Designing a nanobody against a NIPSNAP protein

The target is a NIPSNAP protein from Pseudomonadota, possibly a single domain of it: MSNSLWIHYARPRPHWYRLSETERREKQARWDQLAKQAIQAGAARIGVYHIRGQHDFQTVELWHFPDAEAAFAHWANLTAAAYNEWFAFSNNIGLPLENSAYEHAGS

The starting nanobody, numbered sequentially along the chain, is: QVQLVESGGGLVQAGGSLRLACIASGRTDVIELVAWFRQAPGKEREFVAAIEWNSGNTYYGESVKGRFTISRDNAKNTVYLQMNRLKPEDTAVYFCAADLVLSLEYSEPSVYDFWGQGTQVTVSS

Modelled complex:
Amino acid sequence: MSNSLWIHYARPRPHWYRLSETERREKQARWDQLAKQAIQAGAARIGVYHIRGQHDFQTVELWHFPDAEAAFAHWANLTAAAYNEWFAFSNNIGLPLENSAYEHAGS
Amino acid sequence: QVQLVESGGGLVQAGGSLRLACIASGRTDVIELVAWFRQAPGKEREFVAAIEWNSGNTYYGESVKGRFTISRDNAKNTVYLQMNRLKPEDTAVYFCAADLVLSLEYSEPSVYDFWGQGTQVTVSS
Repeated sequence: MSNSLWIHYARPRPHWYRLSETERREKQARWDQLAKQAIQAGAARIGVYHIRGQHDFQTVELWHFPDAEAAFAHWANLTAAAYNEWFAFSNNIGLPLENSAYEHAGS
Repeated sequence: QVQLVESGGGLVQAGGSLRLACIASGRTDVIELVAWFRQAPGKEREFVAAIEWNSGNTYYGESVKGRFTISRDNAKNTVYLQMNRLKPEDTAVYFCAADLVLSLEYSEPSVYDFWGQGTQVTVSS
């Protein structure tokens, strides 16, 4: 029904850089499979960007999910696959505005 | 979910050119990576070229750099492979493939979940 926005900021933790290339590729492949599963279930990844102008994170991903529950499920799946061990991250879930109150801006 | 159809293959003299097209349909809004692979009889699939759907960044196999150009027309959901200065060694079935994530392993066939049926390219000497 409603589209939920998912904003996913990330930065690799220092010990990520100590892994071999093969180990990093294996872990990334697991998280890529989770991303594909979410997309096949109705999500859409709008884009992935390097971000500038702040210090906490290096990248941001923007996604639409069918609803907030789907976004939380993807978040939980990443955590279950140890994503948080290797990446510091922050997520925001944007919900559609429920109220036509923005029409007030014109009155 | 995503369907791919190749066209433009055929017989061409060495030194000639062909333009292949890969037309995507279905959930094209979620495609992030499109690639061409080729397979000659008795050989494994070989990476030819890839293009990032949104950014347009391109990648090429060593055997085709400088001769082949991959491009896209997002309005038509089509990716093209312009093949110039064709050699008999370019003879193969060419496959279009698509992926829903942007993988650093773009040259590996196993990364791609969606494949076309293939189109034959034959380069005569």

All structures and outcomes here are predictions from a model, and none has been checked by experiment.

The first round makes R27->Y/D113->Y, in the nanobody's CDR1 and CDR3. The starting design has no reliable placement on the target, so neither residue has a known partner. The variant is predicted to bind worse. It too fails to settle, leaving no contacts to explain the result, and the start remains the current lead.

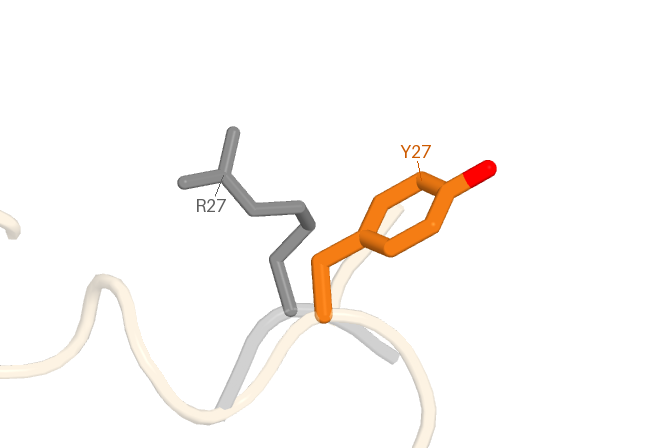
R27->Y in the close-up colours, gray for the old side chain, orange for the new and blue for target residues, though none is near enough to appear here. These views use one predicted model apiece and draw its polar contacts as dashes; the text counts only contacts that most of the models share.

Next comes W53->R in CDR2, again with no contacts known for the old residue. This design is far more likely to bind, by the model, and becomes the current lead. The nanobody now takes a defined position, with CDR3 against a helical face of the target and CDR1 reaching a strand. R53 itself makes no consistent contact, so the interface does not explain the gain.

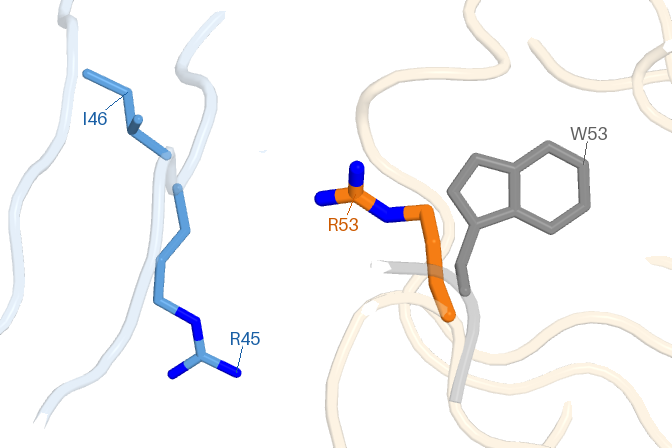
W53->R, with the target's R45 and I46.

Round three makes D29->I/L100->W/V101->E/S103->D. In CDR3, L100 rests on the target's I39 and Q40, V101 lies against its D32 and K36, and S103 grazes that same pair. D29, in CDR1, brushes the target's A44. Predicted binding is far worse, and the defined placement is lost. Two new acids near the target's D32 could be repelled, and tryptophan may be too large at 100, but the edits cannot be judged separately.

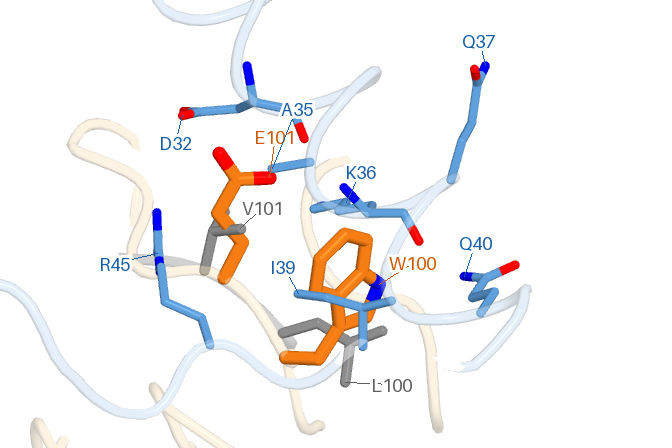
L100->W and V101->E laid onto the earlier pose, with target residues including D32, K36, I39 and Q40.

S103->F is then tried alone, replacing the serine that skims the target's D32 and K36. The model makes this variant much less likely to bind and cannot place it with confidence. The loop, as it stands in this design, may have trouble accommodating a ring there.

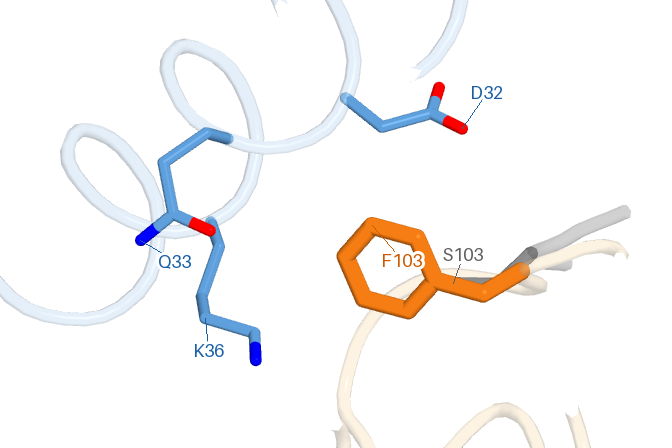
S103->F, with the target's D32, Q33 and K36.

Round five, E52->R/R53->W, changes two CDR2 residues that have no lasting hold on the target. The pair is predicted to bind worse. The nanobody still docks, and neither new side chain finds a regular partner, so the contacts offer no reason for the decline.

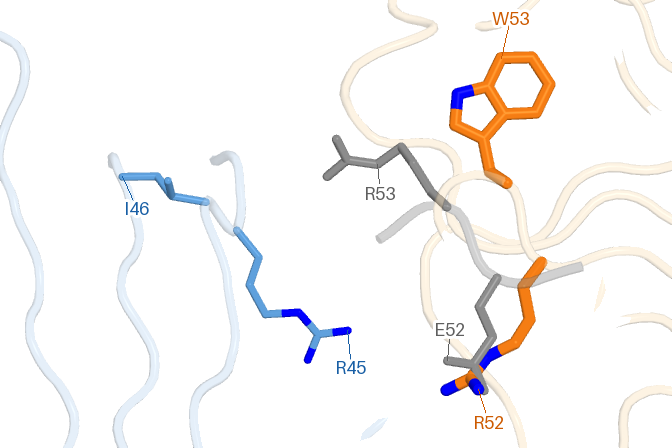
E52->R and R53->W, with the target's R45 and I46.

The same return to tryptophan appears in R53->W/N57->S, where N57 is another CDR2 residue without a stable target contact. This time predicted binding is far worse, and no dependable pose emerges. Both reversions are consistent with arginine suiting position 53 better, perhaps through loop shape, though each carries a second edit.

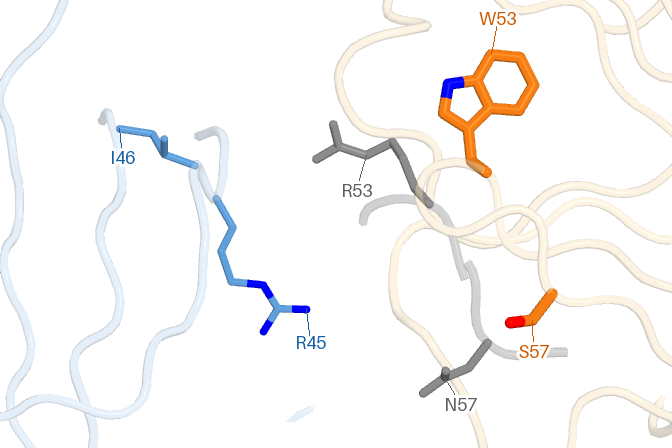
R53->W and N57->S, with the target's R45 and I46.

Round seven combines V30->I/E32->D/S103->Y/F114->Q. In CDR1, V30 sits against the target's I39 and A44, and E32 forms a salt bridge with its R45. In CDR3, S103 lightly touches the target's D32 and K36, and F114 just reaches its Q40. The result is far less likely to bind, by the model, and its placement becomes uncertain. The shorter acid may struggle to reach R45, and tyrosine at 103 may share phenylalanine's difficulty, but neither is isolated.

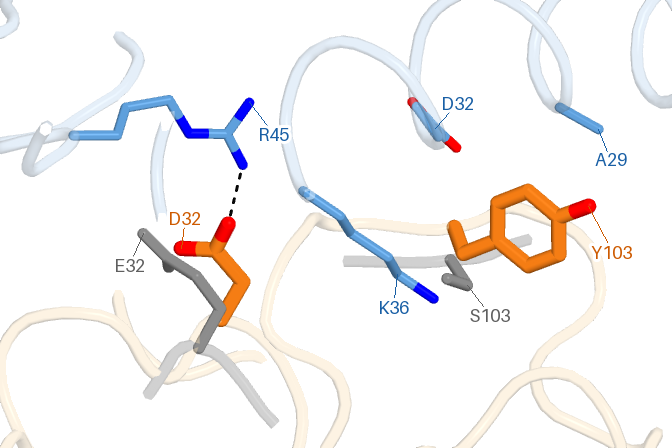
S103->Y and E32->D, with the target's A29, D32, K36 and R45.

E32->Y changes only the nanobody's salt-bridge partner for the target's R45. The design is predicted to bind worse. It stays docked, but the tyrosine makes only glancing contact with R45, suggesting that a neutral ring is a poor substitute for the charge pair.

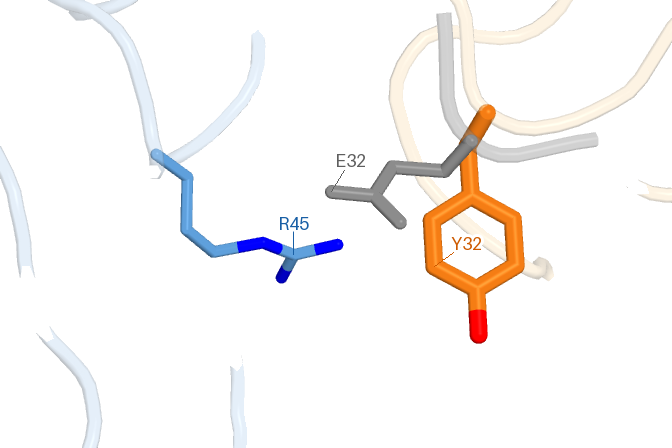
E32->Y, with the target's R45.

In round nine, D99->H replaces the CDR3 aspartate that forms a salt bridge with the target's K36. By the model, binding becomes far less likely, and the nanobody loses its settled position. The missing charge could be responsible, but so could the bulk of a histidine ring at the base of the loop.

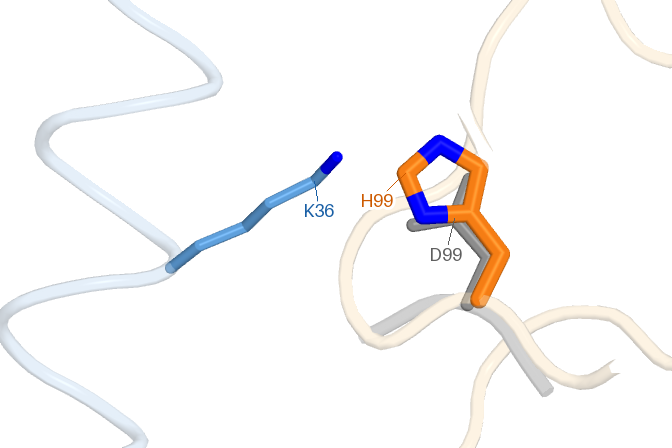
D99->H, with the target's K36.

Round ten makes N54->F in CDR2, where the asparagine has no persistent contact. This variant is predicted to bind better and takes over as the current lead. F54 lies along the target strand, against R45, I46, G47 and V48. A flat nonpolar ring probably suits this stretch, where glycine leaves the backbone accessible beside hydrophobic side chains. The rest of the nanobody adjusts: E32 now also packs against R45, R53 hydrogen bonds to the R45 backbone, and V101 reaches the target's A35. In exchange, L100 leaves the target's Q40, V101 leaves its D32, and the backbone of V111 loses a hydrogen bond to its K36.

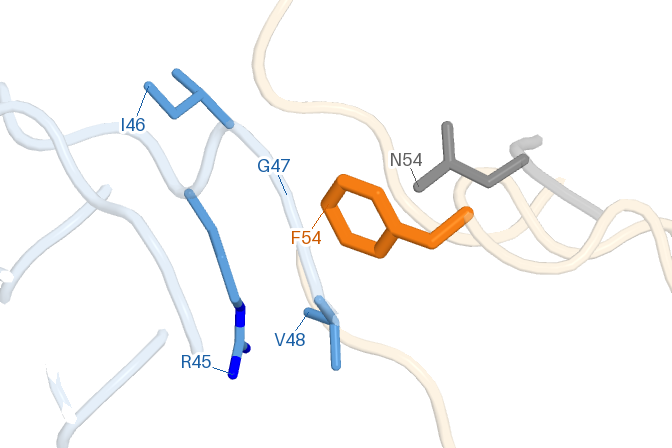
N54->F, with the target's R45, I46, G47 and V48.

L100->G removes the CDR3 side chain that rests on the target's I39. Predicted binding is much worse, with no reliable docking. Glycine gives up a hydrophobic contact and loosens the backbone, and either could matter.

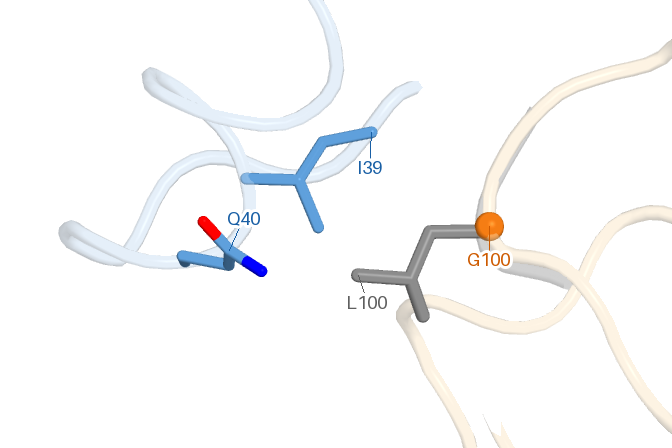
L100->G laid onto the earlier pose, with the target's I39 and Q40.

L100->V puts a shorter, branched side chain in place of that same leucine on the target's I39. The variant is less likely to bind, by the model. It does hold a pose, with valine against the target's K36 and I39. Nonpolar character seems enough to preserve the arrangement, while leucine's longer reach probably fits better.

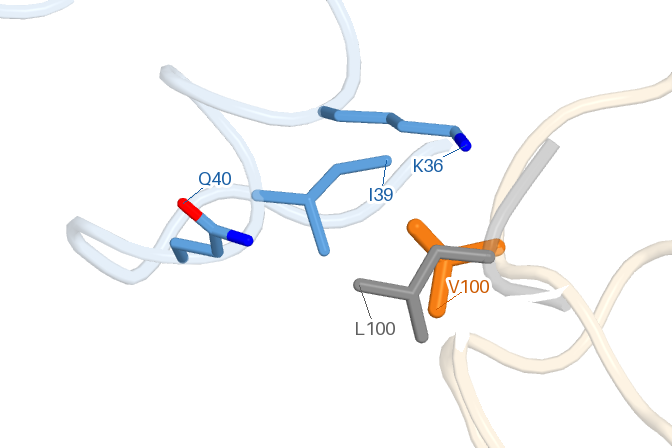
L100->V, with the target's K36, I39 and Q40.

Round thirteen is L100->Y/V101->F, replacing the leucine on the target's I39 and the valine on its A35 and K36. The model predicts far worse binding and finds no convincing placement. Two adjacent rings may be too bulky to lie against the helix, although either alone could be the problem.

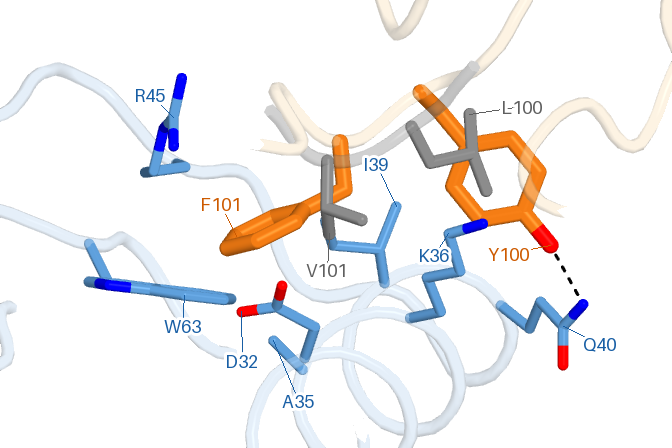
L100->Y and V101->F, with target residues including A35, K36, I39 and W63.

With D99->G/L102->D, CDR3 exchanges the aspartate paired with the target's K36 and a leucine that only brushes its D32. The design is more likely to bind, by the model, and is the new current lead. G99 has no regular contact, and D102 still just grazes the target's D32. However, L100 regains the target's Q40 and V101 regains its D32, while R53 loses its hydrogen bond to the R45 backbone. Glycine may let the loop seat itself better, though the two edits share the credit. The salt bridge from 99 is dispensable here, which makes bulk a more plausible explanation for the histidine result.

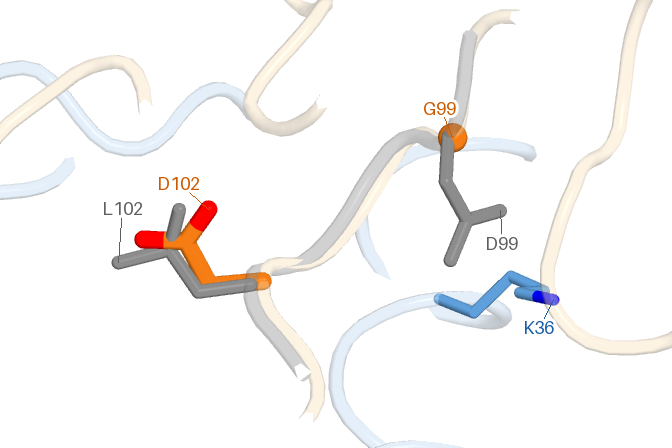
D99->G and L102->D, with the target's K36.

Round fifteen rewrites a stretch of CDR3 with S103->F/L104->W/E105->Q/Y106->R. Beforehand, S103 skims the target's D32, L104 packs against its R25, E105 forms a salt bridge with R25, and Y106 has no consistent partner. Predicted binding is better, and all four edits pass into the current lead. F103 spreads over the target's D32, Q33 and K36, and W104 keeps the contact with R25. Q105 and R106 hold nothing steadily, and the nanobody's D113 stops packing against K36. The rings may gain by covering the aliphatic parts of long polar side chains, but no single edit can be credited. Since S103->F alone was strongly unfavorable in an earlier design, its effect probably depends on the surrounding residues.

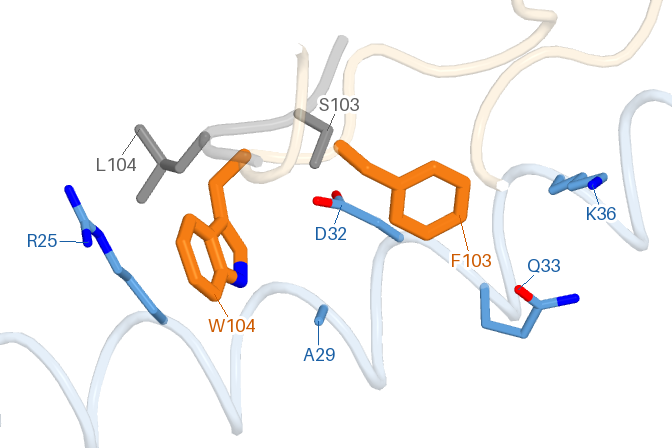
S103->F and L104->W, with the target's R25, A29, D32, Q33 and K36.

Round sixteen makes E32->D/L100->K. The nanobody's E32 both packs against and forms a salt bridge with the target's R45, while L100 contacts its K36, I39 and Q40. This variant is far less likely to bind, by the model, and has no trustworthy pose. Aspartate may fall short of R45, and lysine brings a positive charge onto I39 and close to K36. Either could account for the loss.

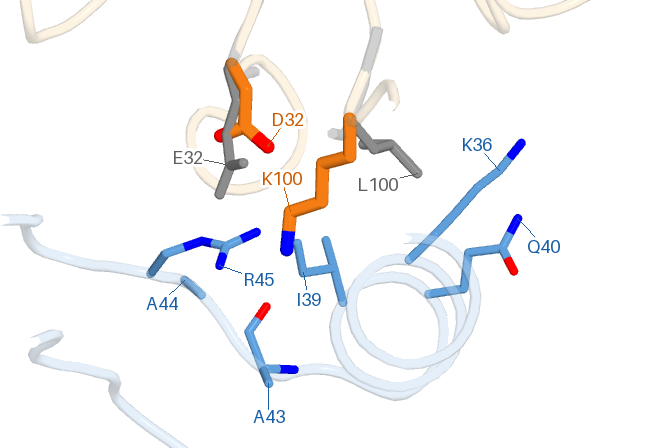
E32->D and L100->K laid onto the earlier pose, with target residues including K36, I39, Q40 and R45.

The best design overall is the one from round fifteen, carrying W53->R/N54->F/D99->G/L102->D/S103->F/L104->W/E105->Q/Y106->R. It has a confidently modelled interface and is predicted to bind far better than the start.

Its sequence is: QVQLVESGGGLVQAGGSLRLACIASGRTDVIELVAWFRQAPGKEREFVAAIERFSGNTYYGESVKGRFTISRDNAKNTVYLQMNRLKPEDTAVYFCAAGLVDFWQRSEPSVYDFWGQGTQVTVSS

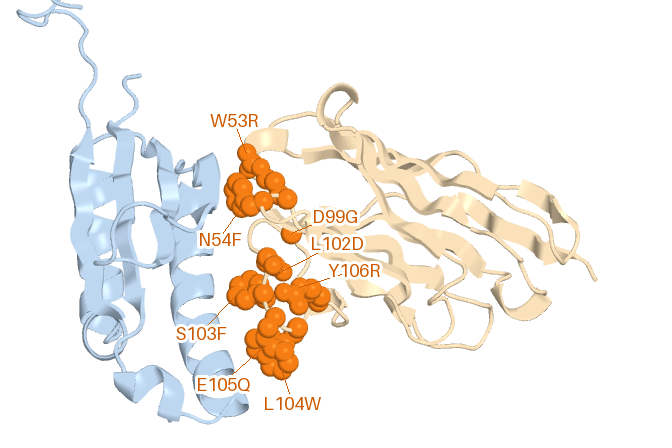
The whole final complex, with the target pale blue, the nanobody pale orange and side chains that differ from the start as orange spheres.

The predictions favor a binder that covers both the target's strand and its helical face. On the strand, they favor phenylalanine at nanobody position 54, lying along R45 to V48, and glutamate at 32 to pair with R45. Arginine at 53 is also favored, for reasons the contacts leave open.

On the helical face, the preference is for moderately sized aliphatic side chains in the middle: the nanobody's V30 and L100 on the target's I39, and V101 on its D32, A35 and K36. Further along, the nanobody's F103 covers the target's D32, Q33 and K36, and W104 meets its R25, although these rings were favorable only as part of a group of edits, in a loop already carrying G99 and D102. The nanobody's D113 supplies a salt bridge to the target's K36, while those from positions 99 and 105 can be given up.

The predictions argue against shrinking L100, placing histidine at 99, or replacing E32 with tyrosine. Rings or charges at 100 and 101, and aspartate at 32, also look best avoided, though they were tried only in combination with other edits.